# Mutating a nanobody against a bacterial SnoaL-like domain-containing protein

This site on a bacterial SnoaL-like domain-containing protein asks a binder to handle two kinds of chemistry at once. A helical face carries charged and polar side chains, which are costly to bury without partners. Beside it, a strand offers backbone hydrogen bonding next to hydrophobic rings.

Target sequence: MNQTIDPTISHIYEAWHDTVRKRDLAGTAALYATDALLETPLALAVYPERQSGLIRGRIAIKTFFEDSLRKFPGDLGQWYRTGTFFANGQQLTWEYPREAPKGEQVDLMEMMEIEHGLIQCHRVYWGWYGVRLLTPALTRIDASSAYGDPAQA

Starting nanobody: EVQLLESGGGEVQPGGSLRLSCAASGFTFSSNSMSWYRQAPGKQREWVSTIFLSGLQFYAESVKGRFTISRDNAKNTLYLQMSSLRAEDTAVYYCATRLLTSSGGIYRYTDPYWGQGTLVTVKP

Predicted starting complex, target first:
């Protein structure tokens, strides 16, 4: 099967990692569609009153990145592995473990759906270590409410 | 073979201007981001600017508003227009790129390829 990668996919991968590593949050946010959806369990730790990990809209996504750096000021960017990703159609995904010589690294998988050259959907999945780190935030979530209502985003 | 050949460096007075060029060959220029880096004597190489294939441009804070990156895909040439030059801009300037390789839906960027550099000296 002959499958051609859309060049905007590799651009998004490269630019996202570059702007995140450089802490250029305006540049990172510019890669998202104005109505993009970010879904990440980190939102439950950054915003203790939230019942879901859903963040909608470029403006809210930028604010989330700003709040994340304020609350968790470690330089997560230096731990990112870059350079390898998987792509099919208008979707891309990659994984990286955070460096964990002391058991502090969070293994992550991230997935993006690209529309019109911008990130339309962005989903972040944490591995087992990340789940343990998020357990205090997760135990505050009413399980029935966590599944059911995107309006809480 | 990937080749990046910088030119346009020279001596300039403070407040002056220079335009650097980087002639590229050995890869598909229009499909790759291109960057400028610089290295002052005794310092680590530092990022200056990147232009993505989409045309988006990013700059280090120290050069915003004074430097403009651009590319001409028809000529396989990357440019850096430098203006309002200061003594701290004195450095060897390098262009760089990373290539994308692929196999079966798996994509990997290479390590950076570097040019030989061109010296910019801003007199005190």
């Amino acid at each position: 099967m002959n499958q051609t990668i859309d060049p905007t996919i590799s651009h998004i991968y490269e630019a996202w990692h570059d702007t995140v590593r450089k802490r250029d949050l305006a540049g990172t946010a510019a890669l998202y569609a104005t109505d993009a959806l970010l879904e990440t369990p980190l939102a439950l730790a950054v915003y203790p009153e939230r019942q879901s990990g859903l963040i909608r809209g470029r403006i809210a996504i930028k604010t989330f990145f700003e709040d994340s750096l304020r609350k968790f000021p470690g330089d997560l960017g230096q731990w990112y592995r870059t350079g390898t990703f998987f792509a099919n159609g208008q979707q891309l995904t990659w994984e990286y473990p955070r460096e964990a010589p002391k058991g502090e690294q969070v293994d992550l998988m991230e997935m993006m759906e690209i529309e019109h050259g911008l990130i339309q959907c962005h989903r972040v999945y944490w591995g087992w270590y990340g789940v343990r780190l998020l357990t205090p935030a997760l135990t505050r979530i009413d399980a029935s409410s966590a599944y059911g209502d995107p309006a809480q985003a | 073979e990937v080749q990046l050949l910088e030119s346009g460096g020279g001596e300039v007075q403070p407040g002056g201007s220079l335009r650097l060029s980087c002639a590229a060959s050995g890869f598909t220029f229009s499909s790759n981001s291109m960057s400028w880096y610089r290295q002052a004597p005794g310092k680590q190489r530092e990022w200056v600017s990147t232009i993505f294939l989409s045309g988006l441009q990013f700059y280090a804070e120290s050069v915003k508003g004074r430097f403009t990156i651009s590319r001409d895909n028809a000529k396989n040439t990357l440019y850096l227009q430098m203006s309002s030059l200061r003594a701290e801009d004195t450095a060897v300037y390098y262009c760089a790129t990373r290539l994308l390789t692929s196999s079966g839906g798996i994509y990997r960027y290479t390590d950076p390829y570097w040019g030989q550099g061109t010296l910019v000296t801003v007199k005190p």

All structures here are predicted, and every outcome is computed from them rather than measured. Numbering runs sequentially along each chain and follows no antibody scheme.

In the starting model, the binder's CDR2 lies along the helix, helped by CDR1 S33 at target E14 and framework W47 at target K22. CDR3 follows the strand, with G105, Y107 and Y109 making backbone hydrogen bonds to target A87, F85 and G83, respectively. Each variant is made from the running best and compared with it.

## F52→D

F52→D, in CDR2, is predicted to be deleterious. The phenylalanine rests against target H11, E14 and A15, whereas the aspartate variant cannot be placed reliably. Losing the ring and bringing a negative charge near target E14 are both plausible costs. The starting design remains the running best.

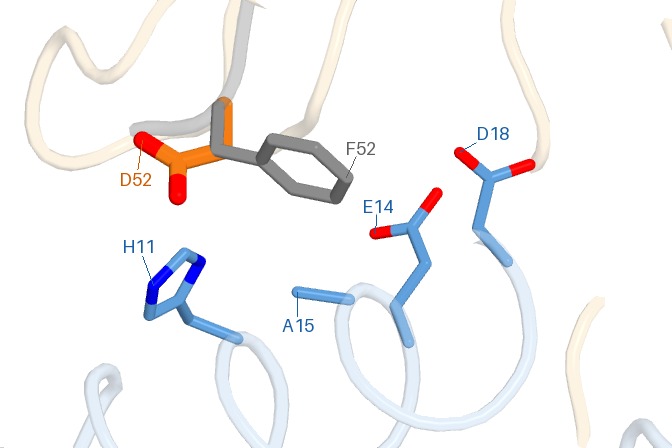
F52→D laid onto the earlier pose near target H11, E14, A15 and D18, with the old side chain gray, the new one orange and target residues blue. The close-ups each come from a single predicted structure, whose polar contacts are dashed; the description keeps to bonds found in a majority of the models.

## S54→T, S102→A, G105→N and I106→V

Combining S54→T in CDR2 with S102→A, G105→N and I106→V in CDR3 is predicted to be beneficial. T54 keeps the hydrogen bond and packing with target H11, N105 keeps the backbone bond to target A87, and V106 still meets target F86. Binder position 102 has no consistent contact before or after.

These essentially unchanged contacts do not explain the gain, and no single mutation can take the credit. All four are carried forward.

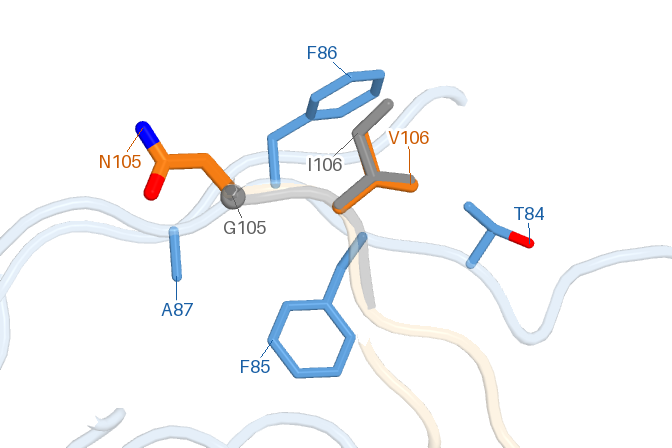
G105→N and I106→V beside target T84, F85, F86 and A87.

## F52→K, N105→W, R108→H and Y109→Q

The variant with F52→K in CDR2 and N105→W, R108→H and Y109→Q in CDR3 is predicted to be severely damaging. It has no dependable binding geometry, so only the old contacts offer clues.

Both the F52 ring and the Y109 ring are removed. Y109 lies against target Y13 and E14 and hydrogen-bonds to the backbone of target S10. N105 contributes through its backbone, while R108 only grazes target G83 and T84. The aromatic losses are reasonable suspects, though the effects cannot be separated. None of the mutations is kept.

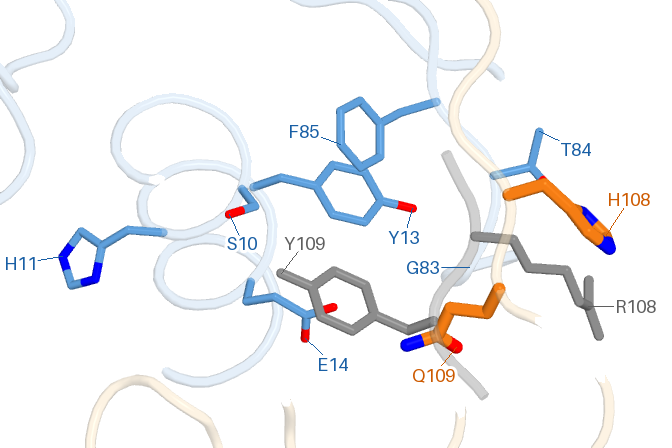
Y109→Q and R108→H with target S10, Y13, E14, G83 and T84.

## S33→N, V106→A, Y107→R and Y109→F

S33→N in CDR1, together with V106→A, Y107→R and Y109→F in CDR3, is predicted to be strongly deleterious. In the running best, S33 hydrogen-bonds to target E14, V106 touches target F86, and Y107 covers target I5, F85 and A87. The variant alters all these side chains and removes the Y109 hydroxyl, the likely partner of the target S10 backbone.

No trustworthy complex emerges, perhaps because helix and strand contacts are disturbed together. The set is dropped.

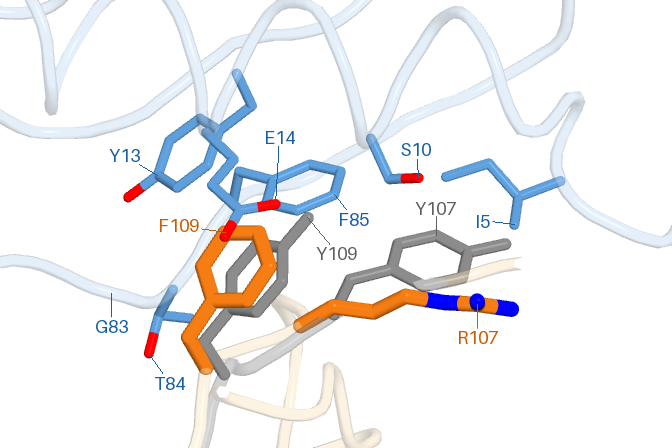
Y109→F and Y107→R superimposed on the earlier pose, with target I5, S10, Y13, E14 and F85.

## F58→R

In CDR2, F58→R is predicted to be advantageous. Phenylalanine sits against target T19, D24 and G27. Arginine retains contact with target T19 and D24 and forms salt bridges with target D18 and D24.

Pairing with these acids probably outweighs the nearby positive charge of target K22 and the loss of contact between binder L53 and target H11. Arginine suits such a patch because its long stem can pack while its tip pairs with carboxylates. R58 joins the running best.

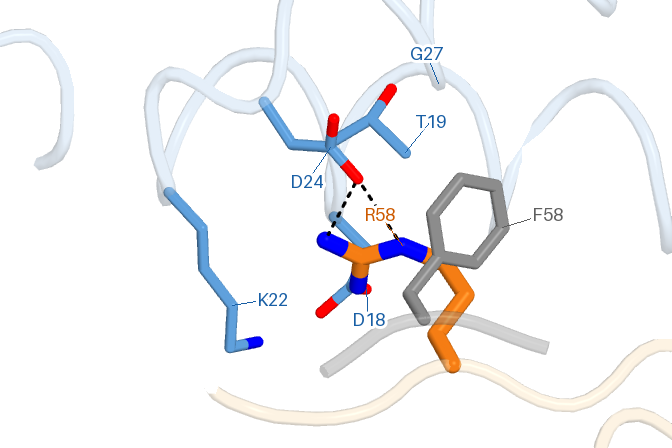
F58→R among target D18, T19, K22, D24 and G27.

## F52→Y

Adding a hydroxyl through F52→Y is predicted to be beneficial. The CDR2 ring stays against target H11, E14 and A15, and its simple contact with target D18 becomes a hydrogen bond.

There is a trade: binder R58 loses its salt bridge to target D18 and its packing against target D24, although the salt bridge to the latter remains. The likely advantage is that tyrosine satisfies a carboxylate at the rim of the patch while preserving the ring's fit. Y52 is carried forward.

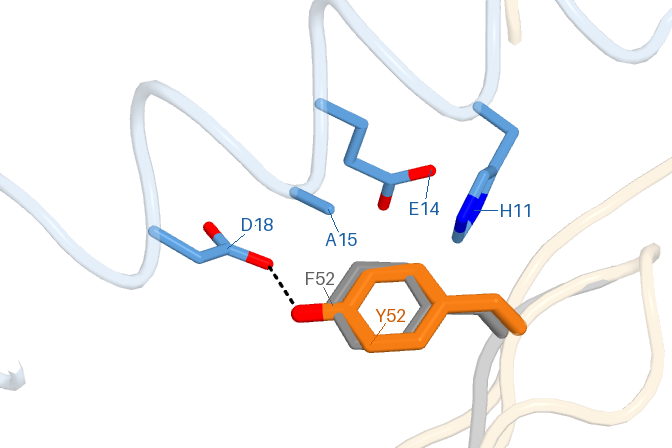
F52→Y with target H11, E14, A15 and D18.

## L56→S

L56→S, also in CDR2, is predicted to be highly damaging. Leucine leans on target H11, but serine hardly reaches it, and the nanobody shifts on the target. That movement suggests the penalty involves how the loop sits as well as the missing local contact. The running best keeps L56.

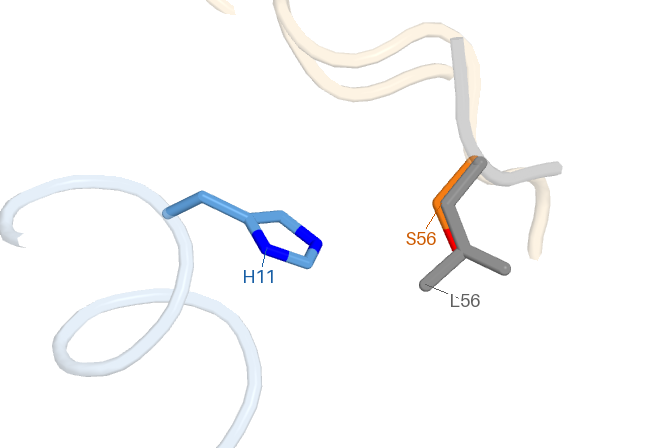
L56→S next to target H11.

## L56→T

At the same position, L56→T is predicted to be deleterious. Threonine also replaces leucine's packing with only a glancing contact at target H11. The penalty is smaller than with serine, possibly because the branched side chain favors a different loop shape, but the contacts do not establish that. Leucine stays.

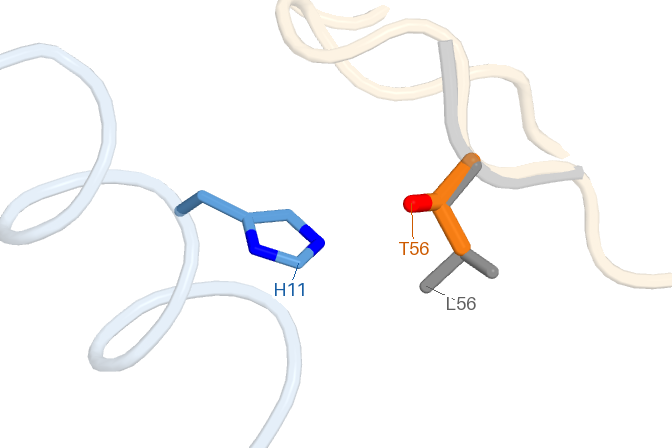
L56→T next to target H11.

## Y52→R

The CDR2 mutation Y52→R is predicted to be strongly deleterious. Tyrosine covers target H11, E14 and A15 and bonds to target D18, while the arginine variant has no convincing placement.

Nearby acids might make arginine look attractive, yet either charge fares poorly here. The inference is that this position depends on a flat, neutral ring, and Y52 is retained.

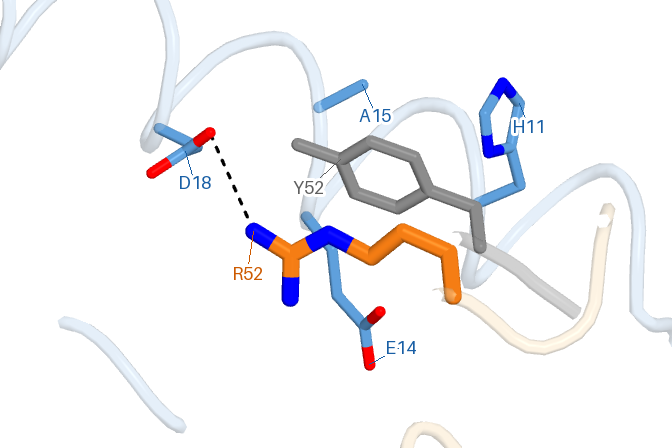
Y52→R near target H11, E14, A15 and D18.

## T54→N

T54→N is predicted to be damaging. Both side chains hydrogen-bond to target H11 and nestle against it from CDR2, so the contacts leave the difference unexplained. Keeping an interaction in a model does not guarantee an equally good fit. T54 remains in place.

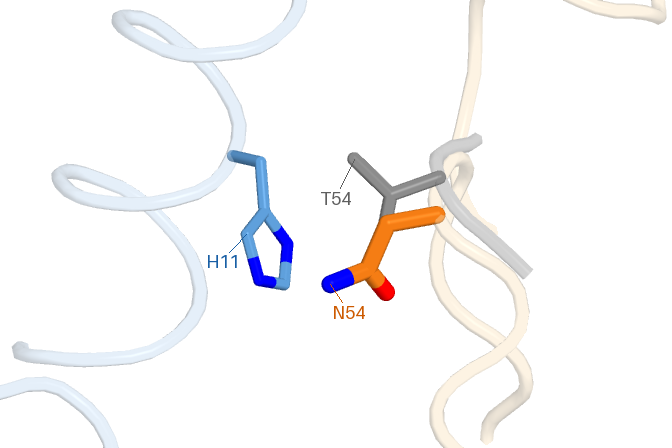
T54→N beside target H11.

## Y107→S

Within CDR3, Y107→S is predicted to be severely deleterious. Serine preserves the backbone hydrogen bond and some packing with target F85, but the contacts with target I5 and A87 disappear and the binder changes position.

Backbone pairing alone seems insufficient here. The large ring probably steadies the complex by spanning the target's strand and its N-terminal loop, and it stays in the running best.

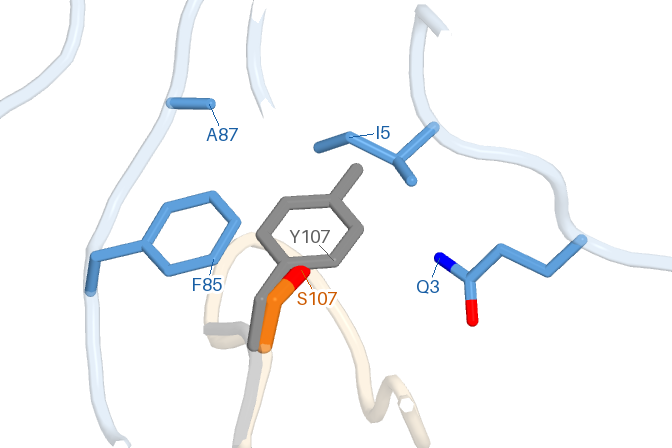
Y107→S with target Q3, I5, F85 and A87.

## L53→Q

Making the CDR2 mutation L53→Q is predicted to be very damaging. Leucine contacts the nonpolar ring of target P7, and with glutamine the docking becomes uncertain. A long side chain ending in an amide may fit badly there without a hydrogen-bond partner, although that would not make leucine indispensable. The mutation is discarded.

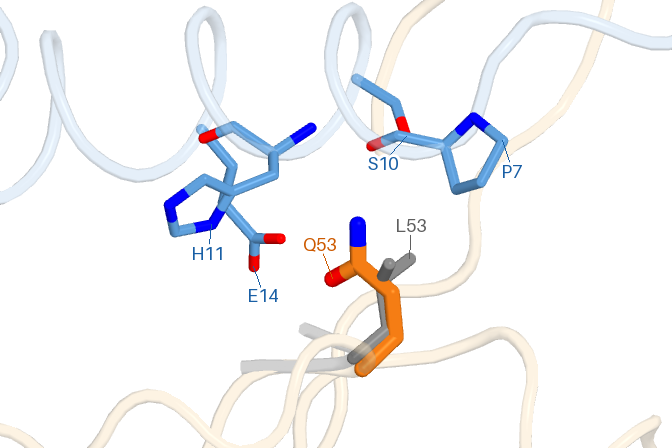
L53→Q overlaid on the earlier pose, near target P7, S10, H11 and E14.

## L53→S, L56→G, Y109→L and P112→I

The combination of L53→S and L56→G in CDR2 with Y109→L and P112→I in CDR3 is predicted to be roughly neutral. S53 only brushes target P7 and S10, and G56 scarcely meets target H11, but binder T54 gains contact with target P7. Binder position 112 makes no persistent contact either way.

L109 loses tyrosine's bond to target S10 and its contact with target F85. It still lies against target Y13 and E14 and keeps the backbone bond to target G83.

Leucine may preserve enough hydrophobic bulk at 109, while T54 may partly stand in for L53. Why glycine is tolerated at 56 here, when serine and threonine alone are costly, is unclear. With no clear gain, the running best is unchanged.

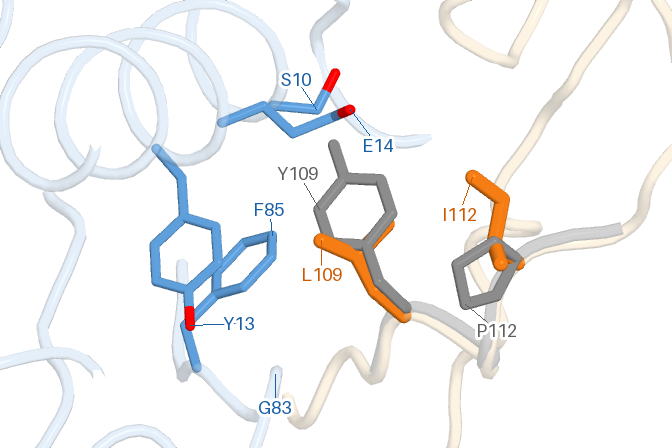
Y109→L and P112→I with target S10, Y13, E14, G83 and F85.

## R58→A

Shortening a CDR2 side chain with R58→A is predicted to be deleterious. Alanine loses both the contact with target T19 and the salt bridge to target D24. Elsewhere, binder N105 gains packing with target A87, while binder R108 loses a hydrogen bond to target T84.

Arginine outperforms both phenylalanine and alanine, which supports a role for charge as well as reach. R58 is kept.

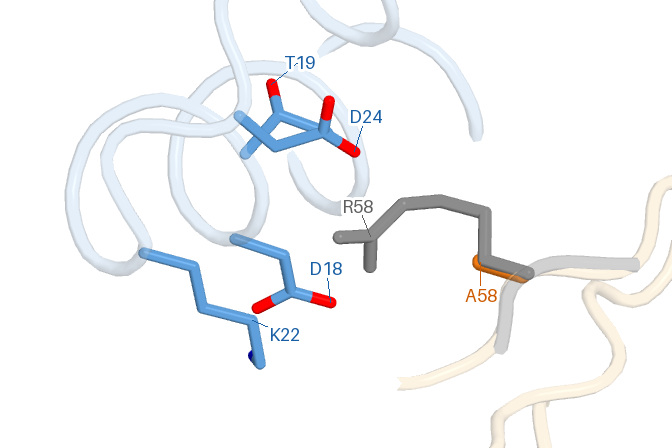
R58→A near target D18, T19, K22 and D24.

## Y109→N

On its own, Y109→N in CDR3 is predicted to be strongly damaging. The backbone bond to target G83 survives, but the bond to target S10 and the packing with target Y13, E14 and F85 are gone. Binder Y52 also loses contact with target E14.

Set beside the tolerated variant containing leucine, this suggests that nonpolar bulk matters more here than the hydroxyl. Y109 stays.

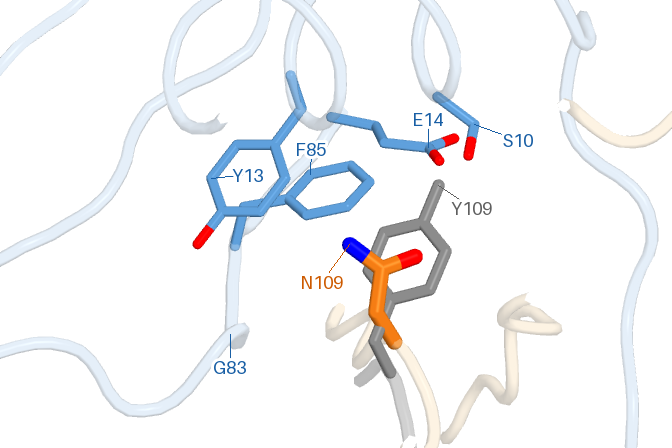
Y109→N among target S10, Y13, E14, G83 and F85.

## R108→G

The neighboring mutation R108→G is predicted to be tolerated, with little net change. Arginine's hydrogen bond to target T84 gives way to faint contact along the strand.

Other contacts rearrange. Binder R58 trades target T19 for target G27, and binder L100 and V106 pick up target S10 and T84, respectively. Binder Y109 loses its backbone bond to target G83 and its packing with target F85. These gains and losses may cancel, and the mutation is not adopted.

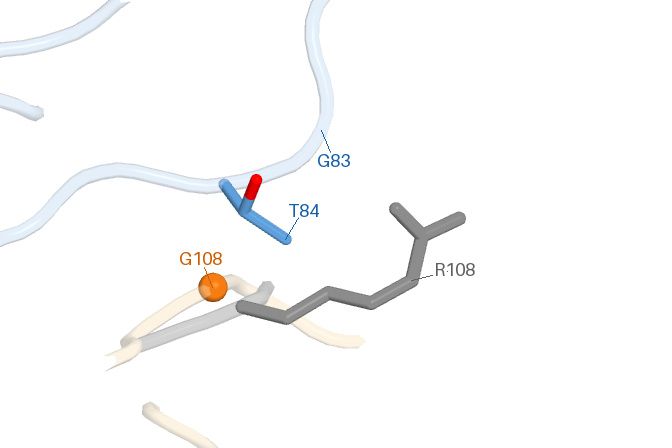
R108→G beside target G83 and T84.

## T54→G, L56→G, N105→G and Y109→L

Pairing T54→G and L56→G in CDR2 with N105→G and Y109→L in CDR3 is predicted to be highly deleterious. The T54 and L56 side chains that meet target H11 are removed, the residues bonded to target A87 and G83 change, and the model settles on no reliable arrangement.

G56 and L109 also appear in a neutral variant, and G105 is present at the start, so context seems to matter. Stripping both side chains from around target H11, or loosening the loops with glycines, could be responsible. None is carried forward.

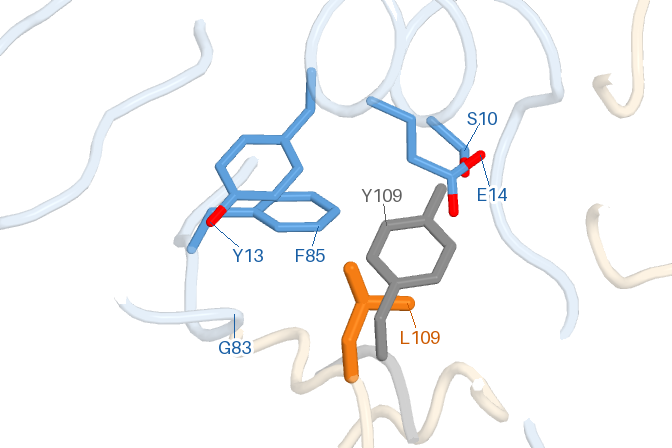
Y109→L with target S10, Y13, E14, G83 and F85.

## What this target wants from a binder

The overall best design carries F52→Y, S54→T, F58→R, S102→A, G105→N and I106→V. It is predicted to be a large improvement on the start, with moderate confidence in the modelled interface.

Final sequence: EVQLLESGGGEVQPGGSLRLSCAASGFTFSSNSMSWYRQAPGKQREWVSTIYLTGLQRYAESVKGRFTISRDNAKNTLYLQMSSLRAEDTAVYYCATRLLTASGNVYRYTDPYWGQGTLVTVKP

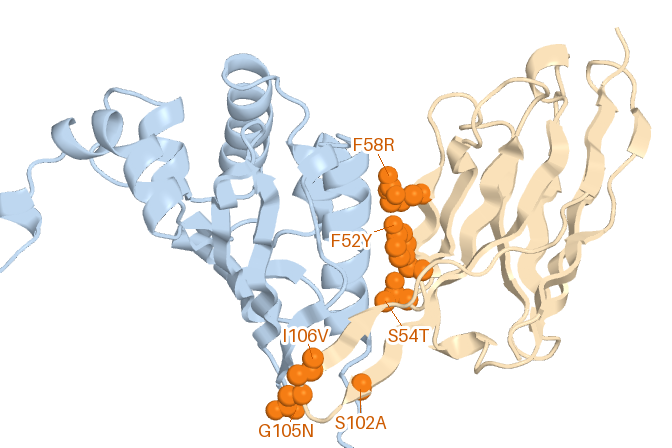
The whole final complex, with the target pale blue, the binder pale orange and side chains that differ from the start as orange spheres.

Along the helix, the predictions favor an aromatic ring at binder position 52, preferably tyrosine to reach target D18, and arginine at 58 to pair with target D24. Binder T54 and L56 against target H11, and L53 against target P7, are the safest choices, although both leucines can be replaced in one combination. Binder S33, W47 and L100 also make contact, but their contributions are not isolated.

Along the strand, the predictions favor CDR3 backbone pairing supported by substantial side chains: tyrosine at binder position 107, and tyrosine or, in some contexts, leucine at 109. Binder R108 appears dispensable.

The models argue against charge at binder position 52, glutamine at 53, asparagine at 54, and small polar replacements at 56, 107 or 109. They also counsel caution about introducing several glycines together. Polarity is favored where it meets a specific partner while preserving the packing around it.